Exploring a nanobody interface with a bacterial heme oxygenase

Our target was a heme oxygenase from Oxalobacteraceae, a member of the enzyme family that breaks down heme. The site was a largely helical surface with adjoining loops, where alanines and leucines lay among polar and charged side chains.

The target sequence was: MKKTSAALEALRQATGDVHQQLEQSLTINRPGAGKREYLAYLEDLRGWMASFEAALWNAPWPAEMEARERADKLAWIDTDLRAGGRSSHAIQAIPVAGFTPDLAALPARFGVAYVIEGAQLGTKVLSRALAPGLHPWSPRWLEGYGDQNAKRWRVFTDCVEHYLTTDEAHRVAASAAREAFTSLADWFAARRLARETLQDPRDVAANAGDVSFLFGRVHG

The binder, a nanobody of 122 residues, started as: QVQLVETGGGLVQPGGSLRLSCTASGFTVRSSYMYWVRQAPGKGLEWLSGIMKRRGSKSYARSVKGRFTISRDNAKNTLYLQMNSLQPDDTAVYFCVKAEDPGGTGKVRSYWGQGTQVTVSS

Modelled complex:
Amino acid sequence: MKKTSAALEALRQATGDVHQQLEQSLTINRPGAGKREYLAYLEDLRGWMASFEAALWNAPWPAEMEARERADKLAWIDTDLRAGGRSSHAIQAIPVAGFTPDLAALPARFGVAYVIEGAQLGTKVLSRALAPGLHPWSPRWLEGYGDQNAKRWRVFTDCVEHYLTTDEAHRVAASAAREAFTSLADWFAARRLARETLQDPRDVAANAGDVSFLFGRVHG
Amino acid sequence: QVQLVETGGGLVQPGGSLRLSCTASGFTVRSSYMYWVRQAPGKGLEWLSGIMKRRGSKSYARSVKGRFTISRDNAKNTLYLQMNSLQPDDTAVYFCVKAEDPGGTGKVRSYWGQGTQVTVSS
């Protein structure tokens, strides 16, 4: 029996290339990644989720989605940031992305949720490469829903199949998912560039016509 | 060649406003991640606000959210920072930055303007 709906396949196809690009750019996927890379990833993920997650889960959902039970991800992230030594003030100061999706239509809500639920799941898949660098710490974010992970994902995909039944619903959901994933990828890139630029400022080209510099010293 | 020129700094009283401009040449601001940073006397660099490629999604440091607004005018190839409700601890040199990762492999390249001084003093 086929378990994949046309709606879920549309979501996968709409986001696959951006997902691959994002995974290739994440420092937590590199050999030797540890606590520093994990905490930076969570700070950036927090900033992205904070821009829209409350609006997403407070919107109307079919009851079987149990949307209230899905709305704790920022708290999971904050648990790990505190364990990593961030004060409440530092956590509240984390920059927030400007991603404000249009959540009026149920298919759009499913599209955005696909990305946020998948982002949590994707981090769990990467935990094998990351776990040696985090030992003996067992981060809260990587647990997700605990023993409910597979069930929560299956309920999500069943709802996608059940409620997204028209070609138009598939297109709206896929478009929303692609916009959300693109915003996530762009946000991680922007935060990495800012962090690396500010931690290791490069030579500053004056307005005398030499306008570029590569990684190197900063003249100040 | 990439060039960034900041203007609009100056002396302002507490509670006042300034608008900084960053005129770009050699690249298109719409197609670039751009942001404002500042360096207060004796302090490190502080990221303030960024604007994303194409869509122009905006983000702000908590210290300036609600007081500062980043924007761009793609026809003039210019980035702006509107600064309202300025306070003495906003005194700094302000820089416009274009950042990129050519090739997507972790080698960050950034281009900075010369900076413009903002002084908030009674």
């Amino acid at each position: 029996m086929k378990k994949t709906s046309a709606a879920l396949e549309a979501l996968r196809q709409a986001t696959g290339d951006v997902h691959q690009q994002l995974e290739q750019s994440l420092t937590i996927n590199r050999p030797g990644a540890g606590k520093r890379e994990y905490l930076a990833y969570l700070e950036d993920l927090r900033g992205w989720m904070a821009s829209f997650e409350a609006a997403l889960w407070n919107a109307p959902w079919p009851a079987e989605m149990e949307a209230r039970e899905r709305a704790d991800k920022l708290a999971w992230i904050d648990t790990d940031l505190r364990a990593g030594g961030r004060s409440s003030h530092a956590i509240q100061a984390i920059p927030v992305a400007g991603f404000t999706p249009d959540l009026a239509a149920l298919p759009a809500r499913f599209g955005v949720a696909y990305v946020i639920e998948g982002a949590q799941l994707g981090t769990k898949v990467l935990s094998r490469a990351l776990a040696p660098g985090l030992h003996p710490w067992s981060p809260r974010w990587l647990e997700g829903y605990g023993d409910q992970n597979a069930k929560r994902w299956r309920v999500f995909t069943d709802c996608v199949e059940h409620y997204l039944t028209t070609d138009e619903a598939h297109r709206v959901a896929a478009s929303a998912a692609r916009e959300a994933f693109t915003s996530l990828a762009d946000w991680f890139a922007a935060r990495r560039l800012a962090r690396e630029t500010l931690q290791d400022p490069r030579d500053v080209a004056a307005n005398a016509g030499d306008v570029s510099f590569l990684f190197g010293r900063v003249h100040g | 060649q990439v060039q960034l020129v900041e203007t609009g700094g100056g002396l302002v009283q507490p509670g006042g406003s300034l608008r900084l401009s960053c005129t770009a040449s050699g690249f298109t601001v719409r197609s670039s991640y751009m942001y404002w940073v500042r360096q207060a006397p004796g302090k490190g660099l502080e990221w303030l606000s960024g604007i994303m490629k194409r869509r122009g999604s905006k983000s702000y440091a908590r210290s300036v959210k609600g007081r500062f607004t980043i924007s761009r005018d793609n026809a003039k190839n210019t980035l702006y920072l509107q600064m309202n409700s300025l306070q003495p601890d906003d005194t700094a040199v302000y820089f416009c930055v274009k950042a990129e990762d050519p090739g997507g492999t972790g080698k960050v390249r950034s281009y900075w303007g010369q900076g413009t001084q903002v002084t908030v003093s009674s």

All structures and effects here were computed, and none was confirmed by experiment. Residue numbers run sequentially along each chain, without an antibody numbering scheme. Each variant was built on, and compared with, the best design so far, which I'll call the template.

At the start, the binder's CDR1 laid Tyr33 and Tyr35 against target Ala190 and Ala194. CDR2 covered target Gly98, Asp186 and Trp187, while CDR3 lay along target Arg192, Leu193, Glu196 and Thr197. The framework took part too, with Val37, Leu45 and Trp112 gathered around target Leu198.

The first variant, Y35R+R109M, was predicted to bind far worse. Binder Tyr35 had rested on target Ala194, whereas Arg109 had no steady partner. A charge may be unwelcome against a small nonpolar residue, but the new complex was too uncertain to confirm that.

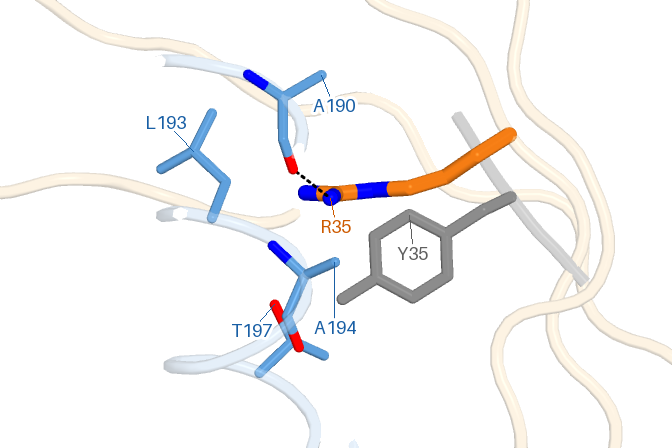
Y35R is shown near target Ala190, Leu193, Ala194 and Thr197, with the old side chain in gray, the new one in orange and target residues in blue. Dashes in these pictures mark polar contacts in a single prediction; only those that persist from model to model count as bonds in the text.

With Y33M+Y111M, predicted affinity fell steeply. Of the two binder tyrosines, only Tyr33 had a consistent contact, with target Ala190. Trading its flat ring for a flexible chain may have loosened the fit, although no reliable binding mode emerged and either change could have been responsible.

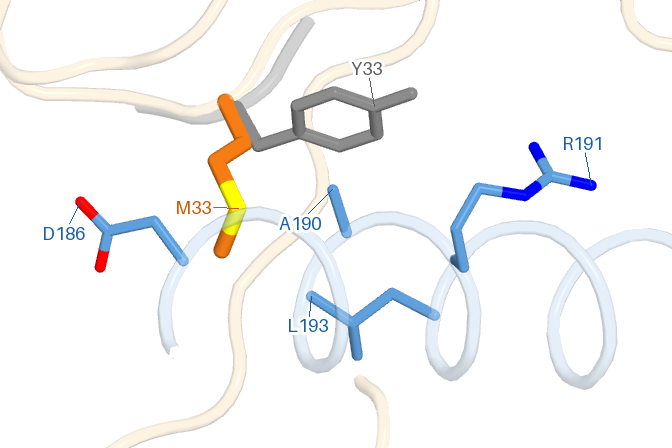
Y33M is shown with target Asp186, Ala190, Arg191 and Leu193.

S59L+A99Y was predicted to be strongly deleterious. Binder Ser59 had sat against target Trp187, and Ala99 had just grazed target Leu193 and Thr197. Both replacements added bulk close to the target, so crowding was plausible, but the variant could not be placed with confidence.

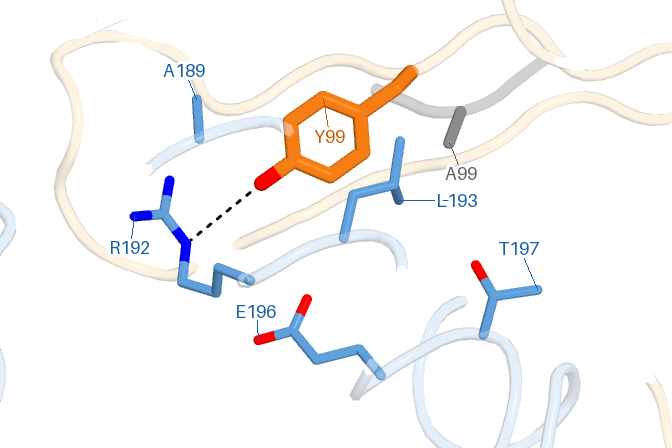
A99Y appears beside target Ala189, Arg192, Leu193, Glu196 and Thr197.

Next came Y35Q+K58H, which was predicted to weaken binding greatly. Binder Lys58 had formed a backbone-to-backbone hydrogen bond with target Gly98, something histidine could in principle also do. That made the loss of the ring over target Ala194 the likelier cause, though there was no dependable structure to check.

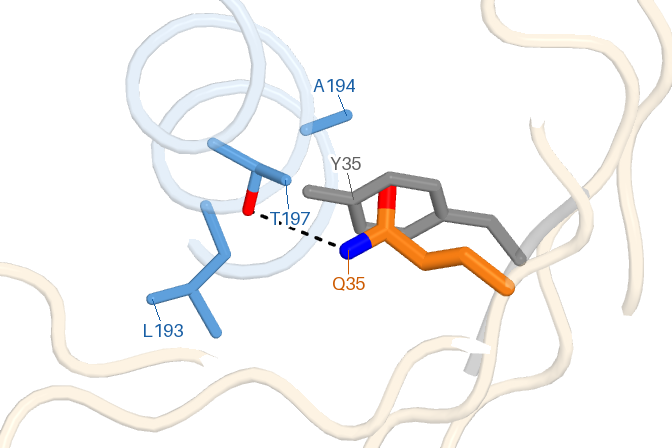
Y35Q is drawn with target Leu193, Ala194 and Thr197.

For Y35L+S110M, the prediction was much weaker binding, with no settled arrangement of the chains. Methionine enlarged binder position 110, where serine had touched target Thr197. Charged, polar and aliphatic replacements for Tyr35 had now all fared badly, suggesting that the tyrosine mattered, although each had come with a second change.

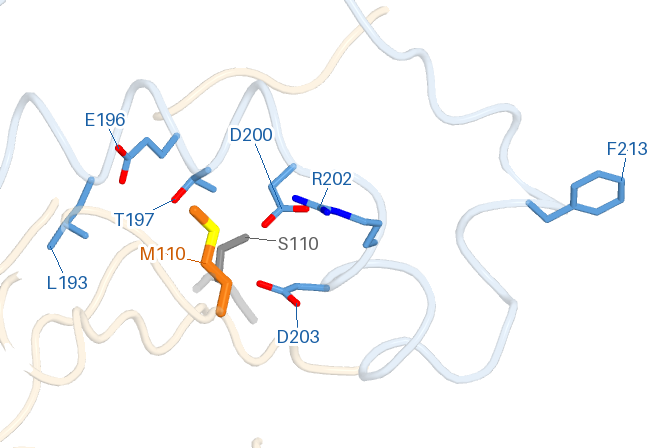
S110M is shown among target residues including Leu193, Glu196, Thr197 and Asp203.

K107M+Y111W was predicted to bind much worse. Neither of these CDR3 residues had held a steady contact, and the new complex was uncertain, so the contacts did not explain the loss. The starting design remained the template.

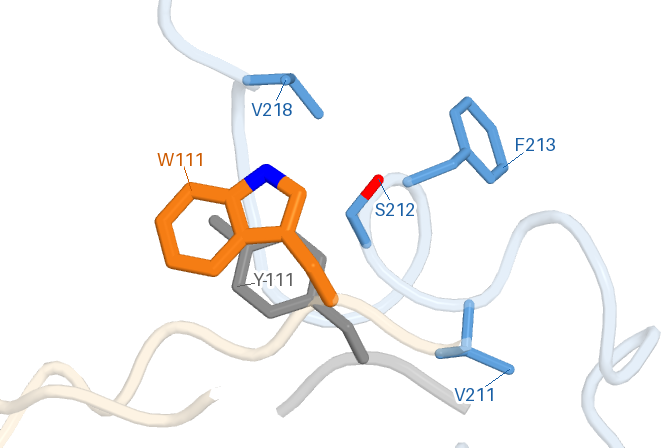
Y111W appears with target Val211, Ser212, Phe213 and Val218.

K58Q+D101S was predicted to bind better, and it became the template. Binder Gln58 kept the backbone hydrogen bond to target Gly98. In CDR3, Asp101 had lain against target Arg192 and formed a salt bridge with it. Ser101 made a hydrogen bond instead, and the backbone of binder Gly104 gained another to the same arginine. Perhaps the smaller side chain let the loop settle around Arg192, though the two changes were not tested apart.

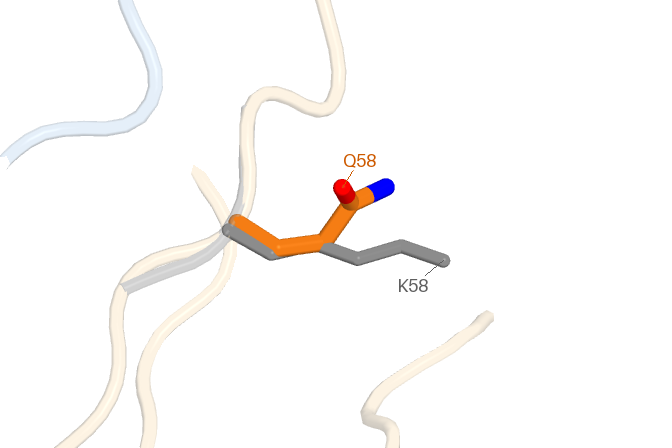
K58Q is shown alone, with no target residue close enough to be drawn.

On this template, M52Y+G106R was predicted to be highly deleterious. Binder Met52 had fitted against target Asp186, Trp187 and Ala190, while Gly106 had only brushed target Arg192. A rigid ring might not fit where methionine could bend, and a new arginine might repel the target's own. Without a trustworthy structure, both remained guesses.

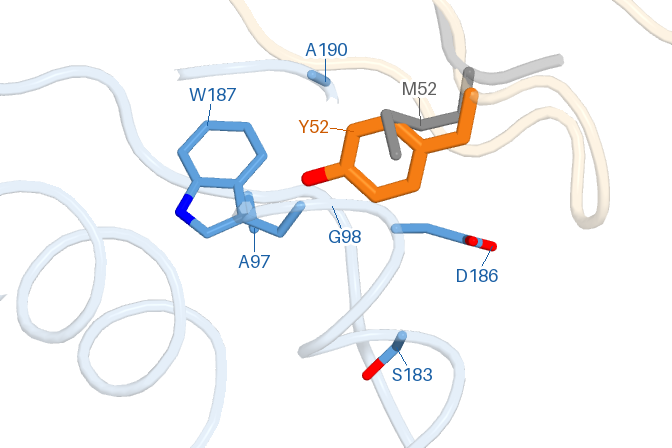
M52Y is drawn with target Ala97, Gly98, Ser183, Asp186, Trp187 and Ala190.

With Q58T+S101D, predicted affinity fell. Binder Thr58 lost the backbone hydrogen bond and only skimmed target Ala97 and Gly98. Asp101 recovered its salt bridge to target Arg192, but the bond from binder Gly104 disappeared. Binder Arg62 also gained a hydrogen bond to target Gln92. The backbone bonds may have been worth more than what replaced them, a reminder that a salt bridge has to be weighed together with its surroundings.

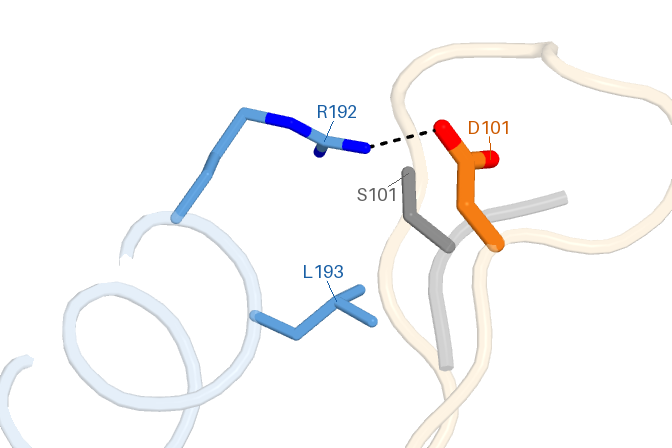
S101D is shown beside target Arg192 and Leu193.

S59M+R109I was predicted to weaken binding sharply. Binder Met59 kept the serine's contact with target Trp187 and also reached Ala190, while Ile109 lost the arginine's faint touch on target Ala206. These small differences did not explain so large a drop, and wider contact was evidently no guarantee of a better design.

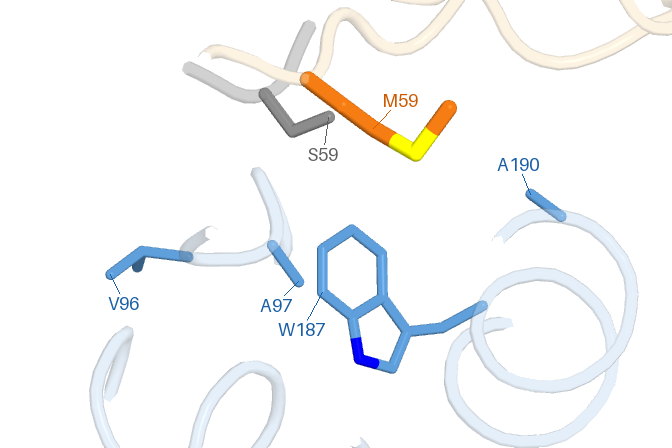
S59M appears with target Val96, Ala97, Trp187 and Ala190.

Y33W+Y111I brought a large fall in predicted affinity. In the template, binder Tyr33 lay across target Ala189, Ala190 and Leu193, and Tyr111 now met target Asn207. Tryptophan may have been too large for that helical face, or the ring at 111 may have been missed. The variant's position was too uncertain to decide.

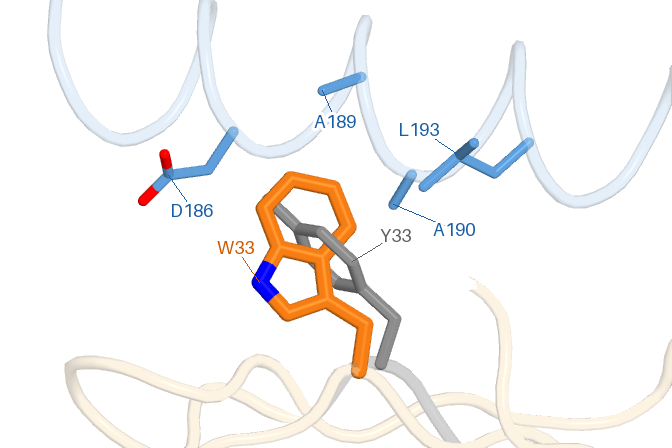
Y33W is drawn with target Asp186, Ala189, Ala190 and Leu193.

The variant T105K+S110R was predicted to bind far worse, and it had no reliable binding mode. Binder Thr105 had contacted target Arg30, so lysine there could have brought like charges together. At binder position 110, arginine may have been too long for the space serine occupied against target Thr197.

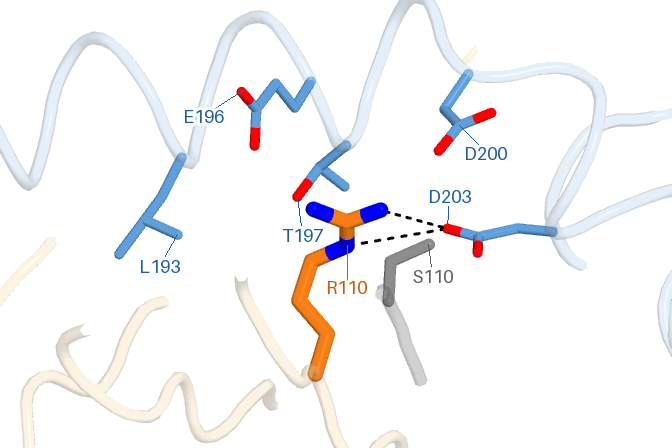
S110R is shown near target Leu193, Glu196, Thr197, Asp200 and Asp203.

S101F+G104D was predicted to be severely deleterious. Both original binder residues had formed hydrogen bonds with target Arg192. Phenylalanine has no hydroxyl to offer, and replacing glycine restricts the shapes a backbone can take. The loop may therefore have lost its hold on the arginine, though no clear structure showed this.

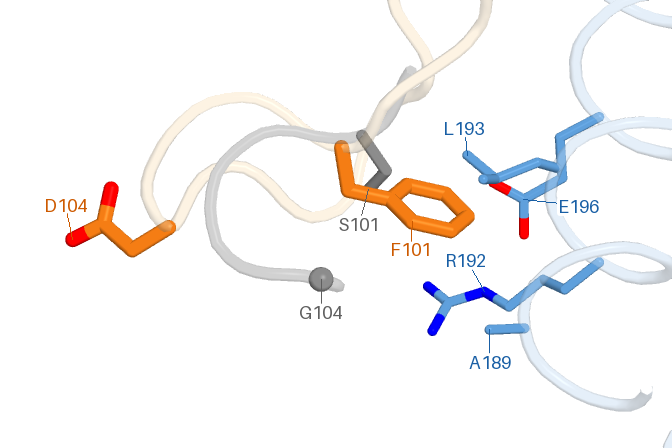
S101F and G104D appear with target Ala189, Arg192, Leu193 and Glu196.

With S101D+S110R, predicted affinity dropped steeply, and the complex was poorly defined. The changes removed the binder serines that had met target Arg192 and Thr197. Both substitutions had appeared in earlier losing variants, never alone. Every long side chain tried at 110 had accompanied a large loss, consistent with limited room there.

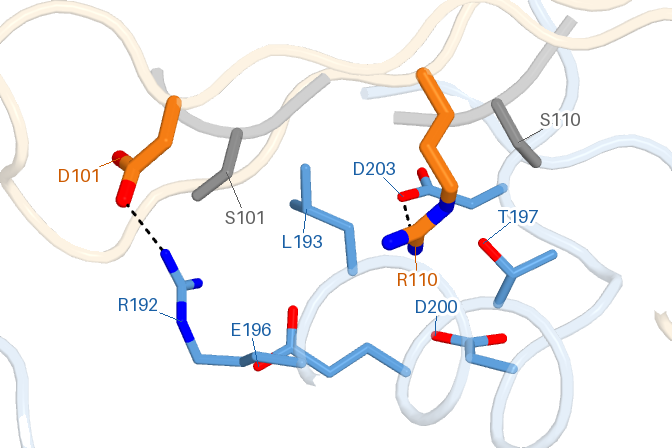
S101D and S110R are drawn with target Arg192, Leu193, Glu196, Thr197, Asp200 and Asp203.

Y33F+S57Y was predicted to strengthen binding, and both changes were kept. Binder Phe33 retained the contacts with target Ala189, Ala190 and Leu193 and added Asp186, so the tyrosine hydroxyl seemed dispensable. Binder Ser57 had touched only target Gly98, whereas Tyr57 also reached Phe99 and Ser183 and formed a hydrogen bond with Glu179. Meanwhile, binder Met52 lost touch with target Ala190. The broader reach of Tyr57 offered a plausible explanation, but its share could not be separated from that of Phe33.

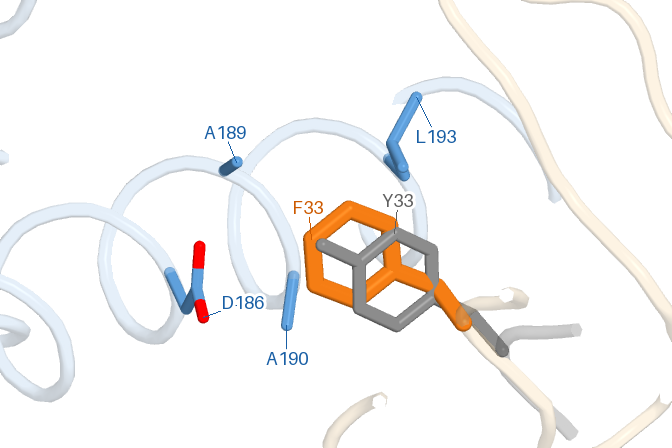
Y33F is shown against target Asp186, Ala189, Ala190 and Leu193.

That variant was the best overall. It carried Y33F+S57Y+K58Q+D101S, had a confidently modelled interface and was predicted to bind far better than the starting design.

Its sequence was: QVQLVETGGGLVQPGGSLRLSCTASGFTVRSSFMYWVRQAPGKGLEWLSGIMKRRGYQSYARSVKGRFTISRDNAKNTLYLQMNSLQPDDTAVYFCVKAESPGGTGKVRSYWGQGTQVTVSS

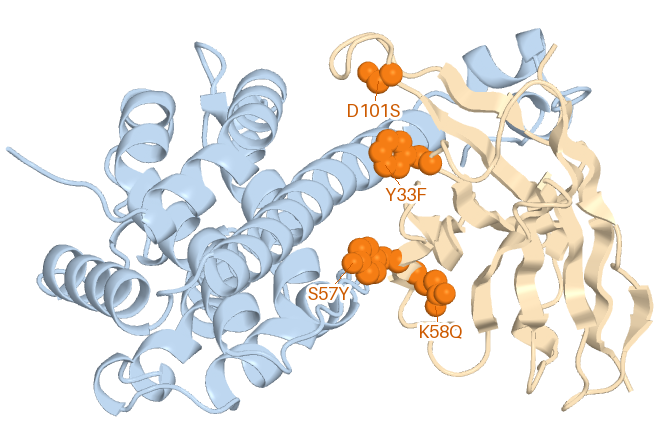
The whole final complex is shown with the target in pale blue, the binder in pale orange and the side chains that differ from the start as orange spheres.

So what did this target want from a binder? The predictions favored aromatic rings along its alanine-rich helix. Binder Phe33 covered target Ala189, Ala190 and Leu193, and Tyr35 lay on target Ala194 with a hydrogen bond to Thr197. Nonpolar framework residues, never varied here, extended the interface, with Val37 and Leu45 on target Leu198 and Trp112 on target Thr197 and Val204. In CDR2, the favored combination was a flexible Met52 and a small Ser59 at target Trp187, with Tyr57 reaching target Glu179. Around target Arg192, it was hydrogen bonding from binder Ser101 and the backbones of Gly104 and Gly106.

The predictions went against variants that replaced binder Tyr35, put methionine or tryptophan at 33, enlarged positions 52, 59, 99 or 110, or placed charged residues at 104 to 106. Because every change came paired with another, these preferences were firmer for the combinations than for any single residue.